# A nanobody against a gammaproteobacterial UPF0033 domain

The target was a UPF0033 domain-containing protein from Gammaproteobacteria.

Target sequence: MTVEFSVDVELDATRLRCPMPLLKLKQQLNRMSVGQCIRVRATDKGSVRDFAAFLGQVGHRMLEQAEISDEFVFIIQKES

Starting nanobody, numbered sequentially along the chain rather than by an antibody scheme: DVQLQESGGGLVQAGGSLRLSCAASGSVSNLLMMGWWRQAPGKEREFVARIFSTGDTYLADSVKGRFTISIDSAENTLALQMNRLKPEDTAVYYCFAVDDDLYWGQGTQVTVSS

A model of the two together, with the target as the first chain:
């Protein structure tokens, strides 16, 4: 089981609601190179569903998804 | 650019129904999602519902079971069917759309009388 990931970008999307966490994630991914990883923190439970739908459409890889202390944390690797 | 125009708001008695529409025009081929927020007087804006271009929907807990979101992709028209309306649903409802940017409509007033 993977315990730790090398993270290139941090995104604080806490206290934001749909569509803002997804918009900010998309904007950051556009600035990243293929292979780079981003850690996203969010508090809107809708982000779990939004990110899943988005990544399934565009093909980036969800490396980790967790709920920690009332935050949702995602690690996503840009693939294309 | 994307332009959004809401319609269908109005005054309705509690328990009644309304159907809001939001017509999208302009550069609409790359839209990722569309949805609705609302803002009641003196309160912060509140997420209501969104639909992805793939058809996946998500609604706020406060409206689940009462509201349905849909889109007519041939006409790029978003709809929100609102059933069993309550006075607390009173708000200005704003359509939004997302591609690489976020676009908002001007809002349509929904008033639910007790």
């Amino acid at each position: 089981m993977t315990v730790e990931f090398s993270v290139d970008v941090e995104l604080d999307a806490t206290r934001l609601r749909c569509p803002m966490p997804l918009l900010k994630l998309k904007q950051q991914l556009n600035r990243m190179s293929v292979g780079q990883c981003i850690r996203v923190r969010a508090t809107d439970k809708g982000s779990v569903r939004d990110f899943a739908a988005f990544l399934g459409q565009v093909g980036h890889r969800m490396l980790e998804q967790a709920e920690i202390s009332d935050e949702f944390v995602f690690i996503i690797q840009k693939e294309s | 650019d994307v332009q959004l125009q809401e319609s269908g708001g109005g005054l309705v008695q509690a328990g009644g129904s309304l159907r809001l529409s939001c017509a999208a025009s302009g550069s609409v081929s790359n839209l990722l999602m569309m949805g609705w927020w609302r803002q009641a007087p003196g309160k912060e804006r509140e997420f209501v519902a969104r639909i992805f271009s793939t058809g996946d929907t998500y609604l706020a807990d406060s409206v689940k079971g009462r509201f349905t979101i849909s889109i007519d992709s041939a006409e790029n028209t978003l709809a929100l069917q609102m059933n069993r309306l309550k006075p607390e649903d009173t708000a200005v409802y704003y359509c939004f759309a997302v591609d690489d940017d976020l676009y908002w409509g001007q809002g349509t007033q929904v008033t639910v009388s007790s």

All structures here were modelled, and the binding outcomes drawn from them are predictions, not measurements.

## 1. Positions 52 and 99

With leucine in place of Phe52 and serine in place of Asp99, predicted binding weakened. In CDR2, Phe52 had rested against the target's Leu22, Asp50, Ala53 and Phe54, whereas leucine reached only Asp50. Position 99, in CDR3, grazed the target with either side chain, so the lost aromatic packing was the likelier cause. The starting design remained the template.

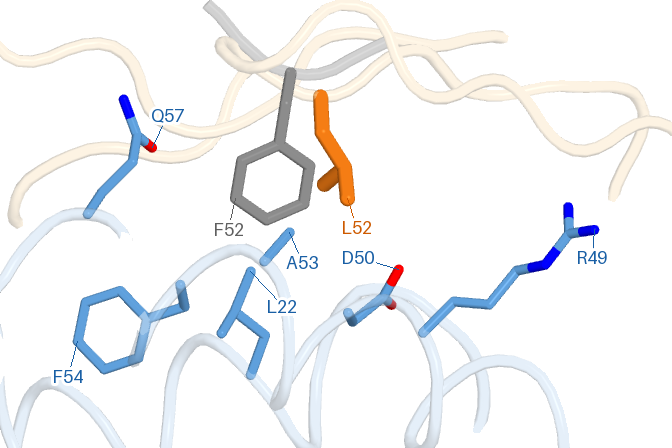
Leucine in place of Phe52 near target Leu22, Asp50, Ala53 and Phe54, with the old side chain gray, the new one orange and target residues blue. These views use one predicted model apiece and draw its polar contacts as dashes; the text follows the consensus of the predictions, so the two can differ.

## 2. Position 53

Threonine in place of Ser53 gave what was probably a better binder, according to the prediction. The CDR2 serine had hydrogen-bonded to target Gln57, while threonine made no lasting contact in this model, so the contacts did not explain the gain. This mutant became the template.

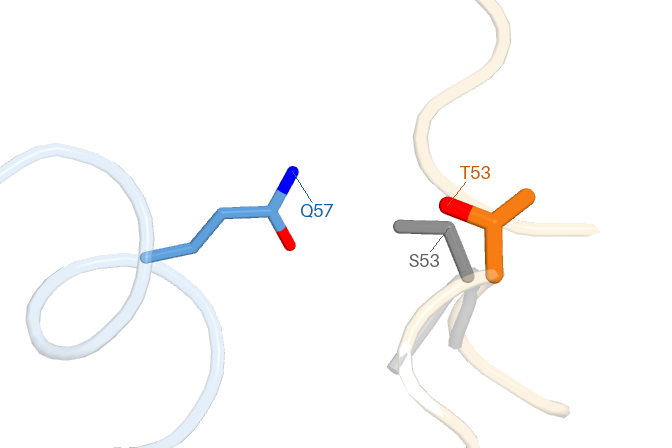
Threonine in place of Ser53, beside target Gln57.

## 3. Positions 30, 52 and 56

The mutant with glycine in place of Asn30, leucine in place of Phe52 and serine in place of Asp56 was predicted to bind far less tightly than the template. Leucine kept only target Ala53 from the phenylalanine's patch. Serine gave up both the CDR2 aspartate's salt bridge to target Arg49 and its packing against Ala53. Binder position 30, in CDR1, had no stable contact either way, which pointed to the two CDR2 losses.

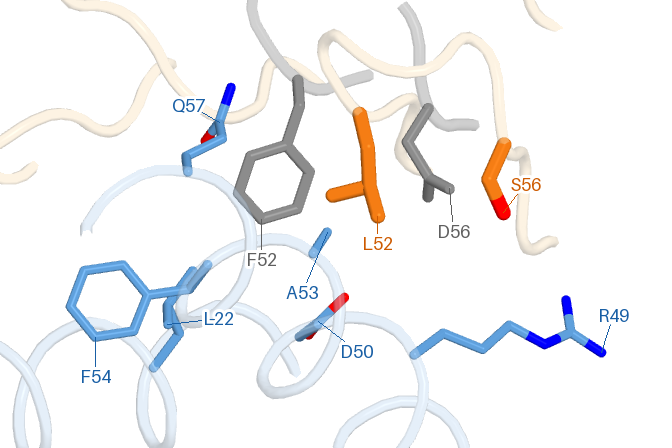
Leucine in place of Phe52 and serine in place of Asp56, with target Leu22, Arg49, Asp50, Ala53 and Phe54.

## 4. Positions 30, 32 and 56

Introducing lysine in place of Asn30, isoleucine in place of Leu32 and serine in place of Asp56 left a weaker predicted binder. The lysine found no partner. In CDR1, isoleucine retained the leucine's contacts with target Lys26 and Phe54 but missed Leu22. Serine again could not pair with target Arg49, and the backbone hydrogen bond from binder Thr57 to that arginine also vanished, suggesting a loosened edge of CDR2.

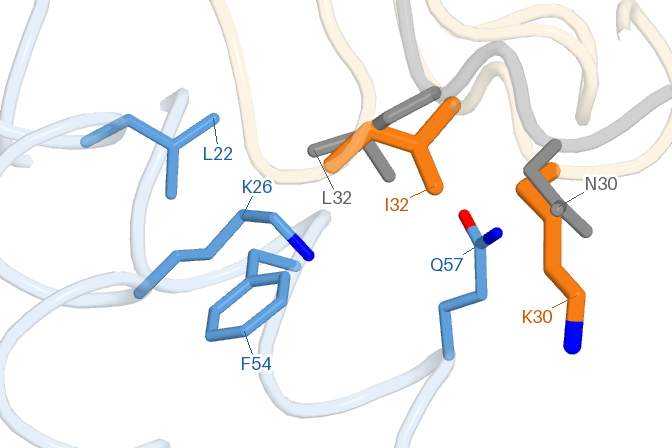
Isoleucine in place of Leu32 and lysine in place of Asn30, with target Leu22, Lys26, Phe54 and Gln57.

## 5. Positions 32, 52 and 96

The predicted effect of valine in place of Leu32, tryptophan in place of Phe52 and leucine in place of Phe96 was a large reduction in binding. Valine lost target Leu22. Tryptophan lay against target Arg49, Asp50 and Ala53, away from the hydrophobic Leu22 and Phe54. Leu96 in CDR3 still met target Pro19, but the framework's Trp37 and Phe47 lost their hold on the target loop at Arg17 and Cys18. The binder seemed to have shifted, though no single substitution could be blamed.

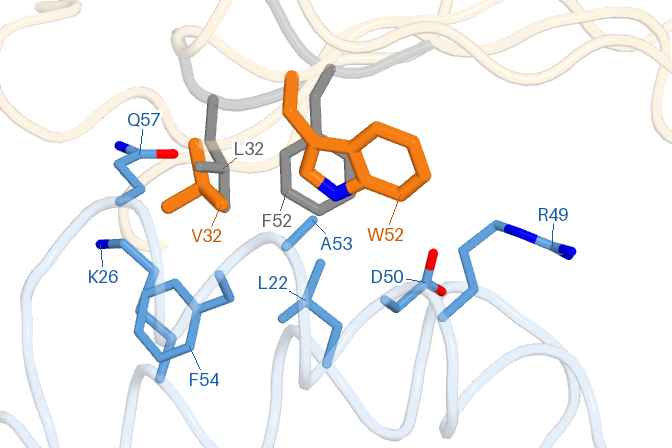
Tryptophan in place of Phe52 and valine in place of Leu32, with target Leu22, Lys26, Arg49, Asp50, Ala53 and Phe54.

## 6. Positions 54 and 56

What serine in place of Thr54 and asparagine in place of Asp56 did to predicted binding was to reduce it. In CDR2, serine exchanged packing on target Gln57 for a hydrogen bond. Asparagine, similar in shape to aspartate but uncharged, stayed against target Ala53 and lost the salt bridge to Arg49. This was consistent with a preference for negative charge at binder position 56.

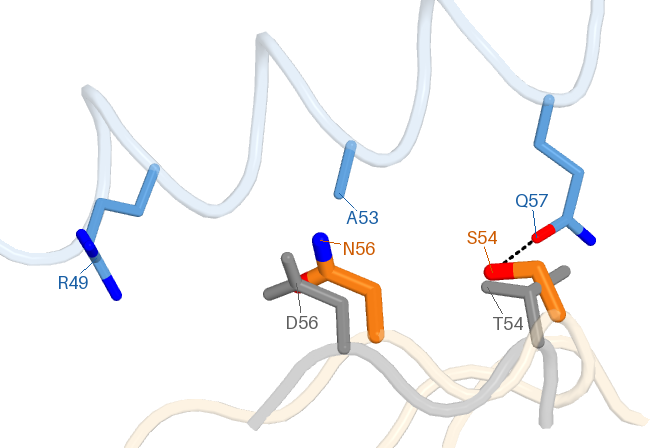
Asparagine in place of Asp56 and serine in place of Thr54, with target Arg49, Ala53 and Gln57.

## 7. Positions 32, 99 and 102

With glycine in place of Leu32, tyrosine in place of Asp99 and isoleucine in place of Leu102, the computed consequence was weaker binding. Glycine, having no side chain, left target Leu22, Lys26 and Phe54 without the leucine's cover. In CDR3, Tyr99 gained a backbone hydrogen bond to target Lys26, and Ile102 touched Leu23 as well as Pro19. These gains apparently did not offset the losses, which included the salt bridge from binder Asp100 to target Lys26.

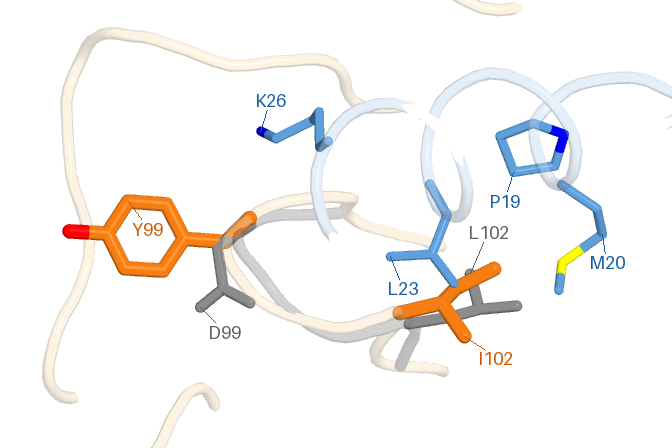
Isoleucine in place of Leu102 and tyrosine in place of Asp99, with target Pro19, Met20, Leu23 and Lys26.

## 8. Positions 32, 52 and 101

Alanine in place of Leu32, tryptophan in place of Phe52 and glutamate in place of Asp101 made a probably much worse binder in the model. Alanine was too short for steady contact, and position 101 in CDR3 remained peripheral. Tryptophan this time covered the phenylalanine's whole patch, reached target Gln57 and hydrogen-bonded to Asp50. Nearby, however, binder Thr54 and Asp56 lost their packing. Crowding by the larger ring, the gap at position 32, or both could have been responsible.

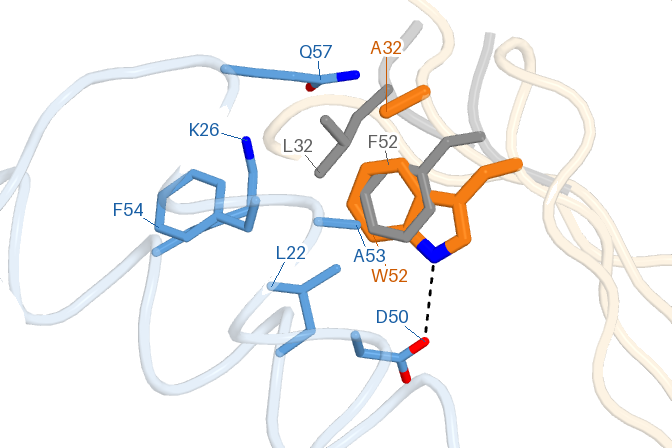
Tryptophan in place of Phe52 and alanine in place of Leu32, with target Leu22, Lys26, Asp50, Ala53, Phe54 and Gln57.

## 9. Positions 33, 58 and 102

The mutant carrying tyrosine in place of Met33, tryptophan in place of Tyr58 and isoleucine in place of Leu102 was expected to bind far less tightly than the template. In CDR1, Tyr33 kept the methionine's contact with target Cys18, added Pro19 and Leu22, and hydrogen-bonded to Asp50. Trp58 in CDR2 still lay on target Gly46 and Arg49, while Ile102 added Leu23. The contacts did not account for the decline, though the bulkier rings may have strained the fit.

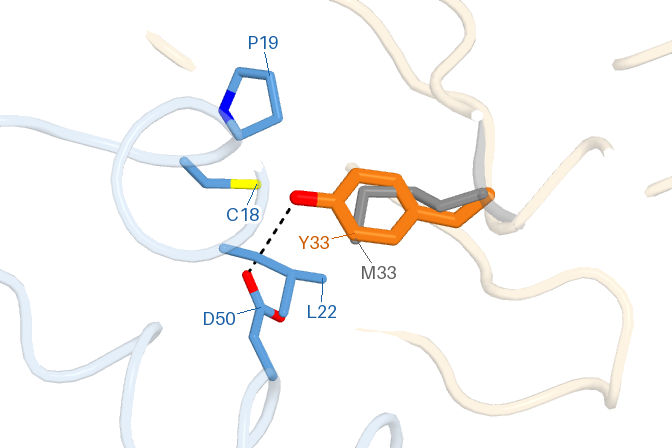
Tyrosine in place of Met33, with target Cys18, Pro19, Leu22 and Asp50.

## 10. Position 32

Introducing only isoleucine in place of Leu32 left an about equally good predicted binder, and the template was retained. Isoleucine kept target Lys26 and Phe54 but lost Leu22, while binder Asp99 gained a backbone hydrogen bond to Lys26. The Leu22 contact therefore seemed dispensable at this position, making the other substitutions in mutant 4, particularly Ser56, the likelier source of its decline.

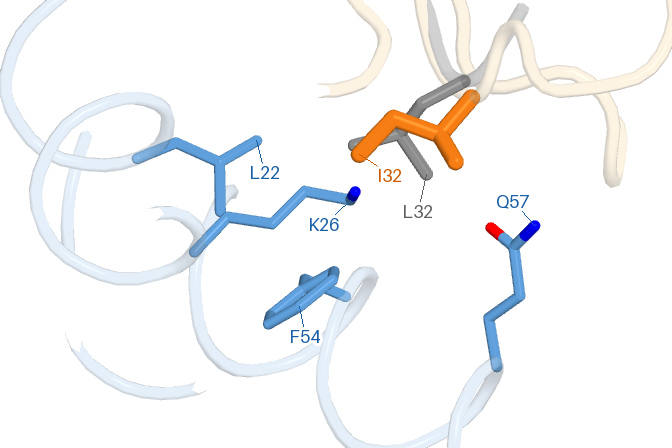
Isoleucine in place of Leu32, with target Leu22, Lys26, Phe54 and Gln57.

## 11. Position 102

Judged against the template, the effect of glycine in place of Leu102 was a reduction in predicted binding. Leucine had packed against the ring of target Pro19, whereas glycine only brushed Leu23. Binder Trp104 came into contact with the proline but evidently did not compensate. Lost packing or a more flexible CDR3 could each explain the result.

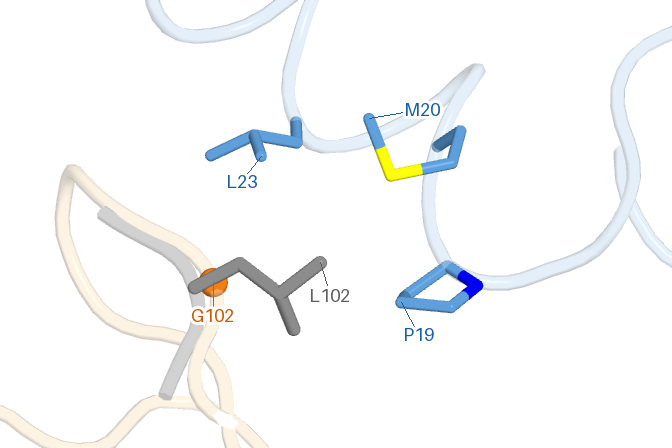
Glycine in place of Leu102, with target Pro19, Met20 and Leu23.

## 12. Positions 58 and 99

What arginine in place of Tyr58 and threonine in place of Asp99 did to predicted binding was to improve it. Arginine's long side chain preserved the tyrosine's packing on target Gly46 and Arg49, and its charged tip added a salt bridge to Asp50. Thr99 made a backbone hydrogen bond to target Lys26, which the aspartate had only grazed. The gain came even though binder Asp56 lost its salt bridge and binder Asp100 its hydrogen bond to target Asn30. Neither substitution was tested alone, and both passed into the new template.

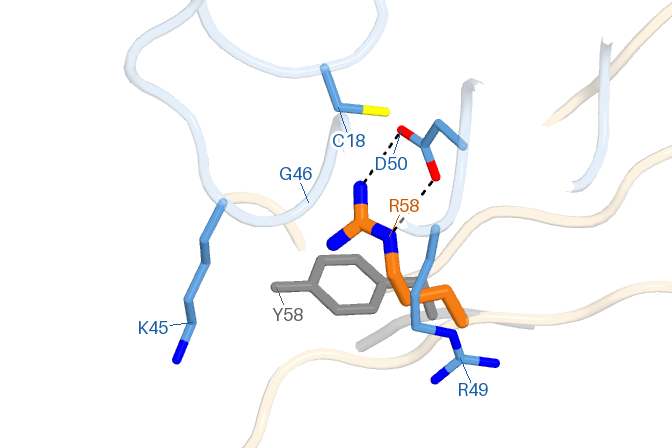
Arginine in place of Tyr58, with target Gly46, Arg49 and Asp50.

## 13. Positions 50 and 96

With lysine in place of Arg50 and isoleucine in place of Phe96, predicted binding weakened sharply. Lysine kept the CDR2 arginine's contact with target Cys18 and its salt bridge to Asp50. It avoided the like charge of target Arg49, but binder Arg58 now approached that charge instead. Isoleucine scarcely reached target Pro19, and binder Met33 and Trp37 also lost packing in that region. A flat aromatic face suits a proline ring, so losing Phe96 plausibly contributed.

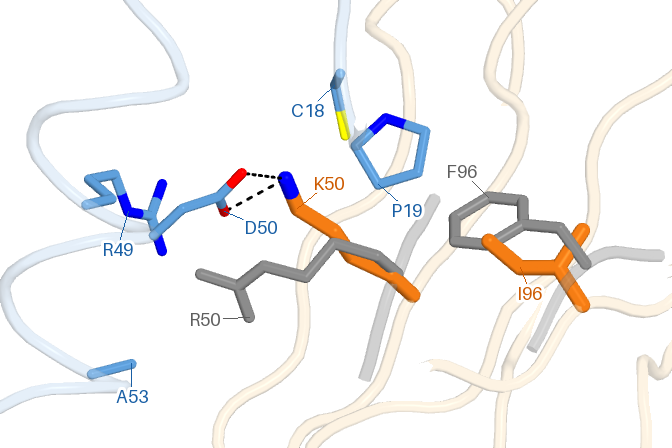
Lysine in place of Arg50 and isoleucine in place of Phe96, with target Cys18, Pro19, Arg49 and Asp50.

## 14. Positions 32, 54 and 57

Isoleucine in place of Leu32, arginine in place of Thr54 and aspartate in place of Thr57 yielded a probably better binder in the prediction. Isoleucine again met target Lys26 and Phe54. Arg54 kept the packing on target Gln57 and added a backbone hydrogen bond to it. Asp57 preserved the backbone hydrogen bond to target Arg49 and may have suited that positive neighbourhood, although it formed no salt bridge. Since isoleucine alone had been neutral, the CDR2 pair was the likelier source of the gain. All three entered the template.

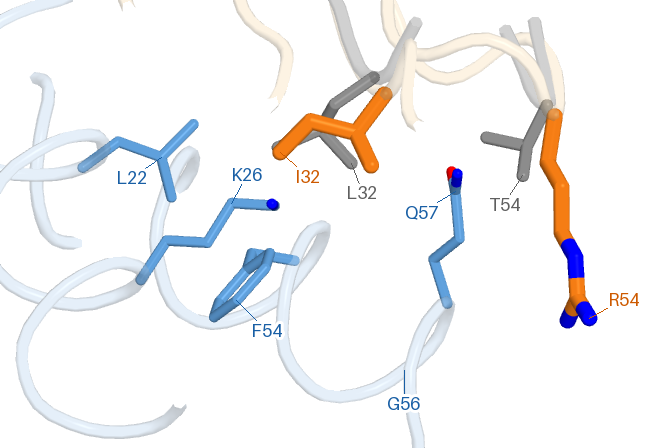
Isoleucine in place of Leu32 and arginine in place of Thr54, with target Lys26, Phe54, Gly56 and Gln57.

## 15. Position 50

The mutant with tyrosine in place of Arg50 was computed to bind far less tightly than the template. Tyrosine still touched target Cys18, but offered Asp50 packing and a hydrogen bond instead of a salt bridge. Binder Arg58 also lost its bridge to that aspartate and its contact with target Gly46. Stripping the carboxylate of both positive partners apparently cost much more than was saved by removing the repulsion from target Arg49.

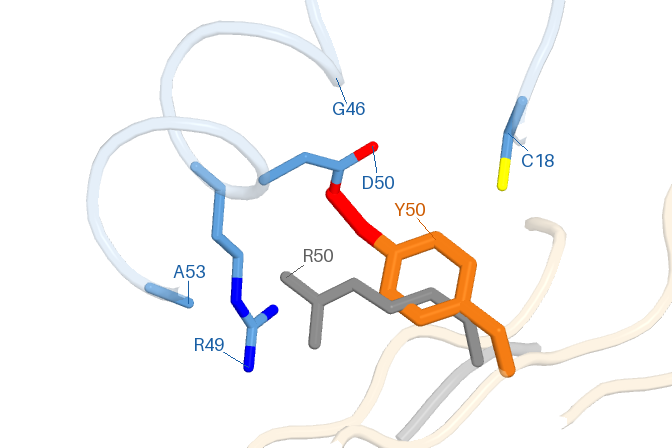
Tyrosine in place of Arg50, with target Cys18, Gly46, Arg49 and Asp50.

## 16. Position 33

Introducing valine in place of Met33 left predicted binding about equal to that of the template, which was kept. Methionine had lain against target Pro19 and Leu22, while valine only skimmed Leu22. Binder Phe52 traded its contact with target Asp50 for one with Gln57. The methionine's packing thus appeared to contribute little.

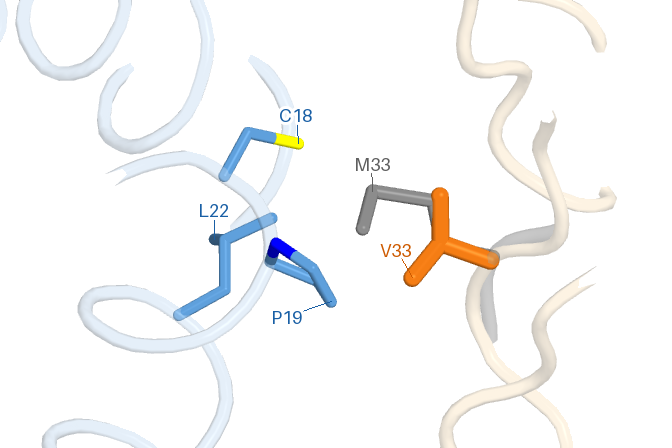
Valine in place of Met33, with target Cys18, Pro19 and Leu22.

## 17. Positions 32 and 102

The predicted effect of tryptophan in place of Ile32 and glutamate in place of Leu102 was roughly neutral. Tryptophan added target Leu22 and Leu23 to the contacts with Lys26 and Phe54, while glutamate left Pro19 for Met20. Binder Thr53 and Thr99 lost their hydrogen bonds to the target. Gains and losses may have cancelled, and neither substitution was carried forward.

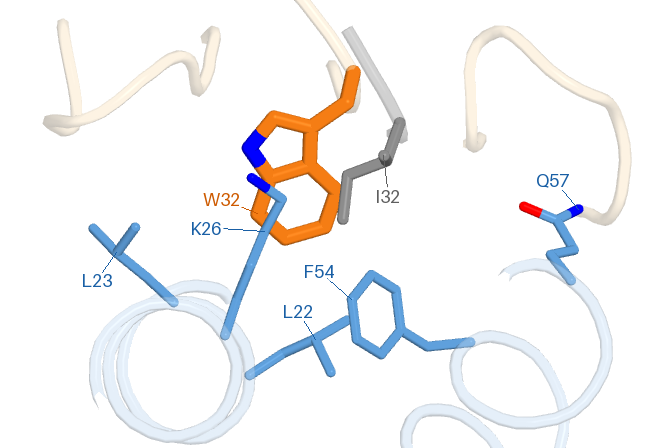
Tryptophan in place of Ile32, with target Leu22, Leu23, Lys26 and Phe54.

## The resulting design

Mutant 14 was the best overall, with a confidently modelled interface and far better predicted binding than the starting nanobody. It carried the substitutions Ile32, Thr53, Arg54, Asp57, Arg58 and Thr99. In its model, Thr53 hydrogen-bonded to target Gln57, and Asp56 again paired with target Arg49.

Final sequence: DVQLQESGGGLVQAGGSLRLSCAASGSVSNLIMMGWWRQAPGKEREFVARIFTRGDDRLADSVKGRFTISIDSAENTLALQMNRLKPEDTAVYYCFAVTDDLYWGQGTQVTVSS

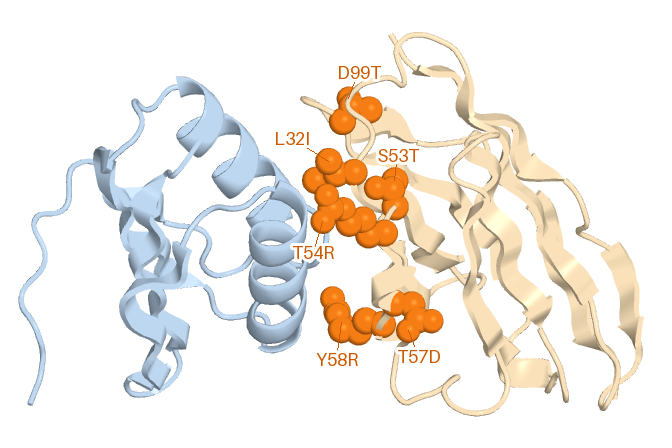
The final complex, with the target pale blue, the binder pale orange and side chains that differ from the start as orange spheres.

## What the predictions favored

On the target's helical surface, the predictions favored phenylalanine at binder position 52, covering Leu22, Ala53 and Phe54. Every mutant with leucine or tryptophan there fared worse, though always alongside other substitutions. Around it, they favored complementary charges: binder Arg50 and Arg58 toward target Asp50, and binder Asp56 toward target Arg49. Threonine at binder position 53 helped on its own, while Arg54, Asp57 and Thr99 were supported only in combination.

At the target's Arg17–Pro19 loop, the favored arrangement placed binder Phe96, Val98 and Leu102 around the proline, with the untested framework residues Trp37 and Phe47 beside Arg17 and Cys18. Target Lys26 was met by binder Asp100 and by a sizeable hydrophobic side chain at position 32, where leucine, isoleucine and possibly tryptophan served.

The predictions argued most directly against tyrosine at binder position 50 and glycine at 102. On the less certain evidence of combined substitutions, they also disfavored small residues at 32, tyrosine at 33, lysine at 50, a neutral residue at 56, tryptophan at 58 and an aliphatic residue at 96. Additional contacts alone did not ensure better predicted binding.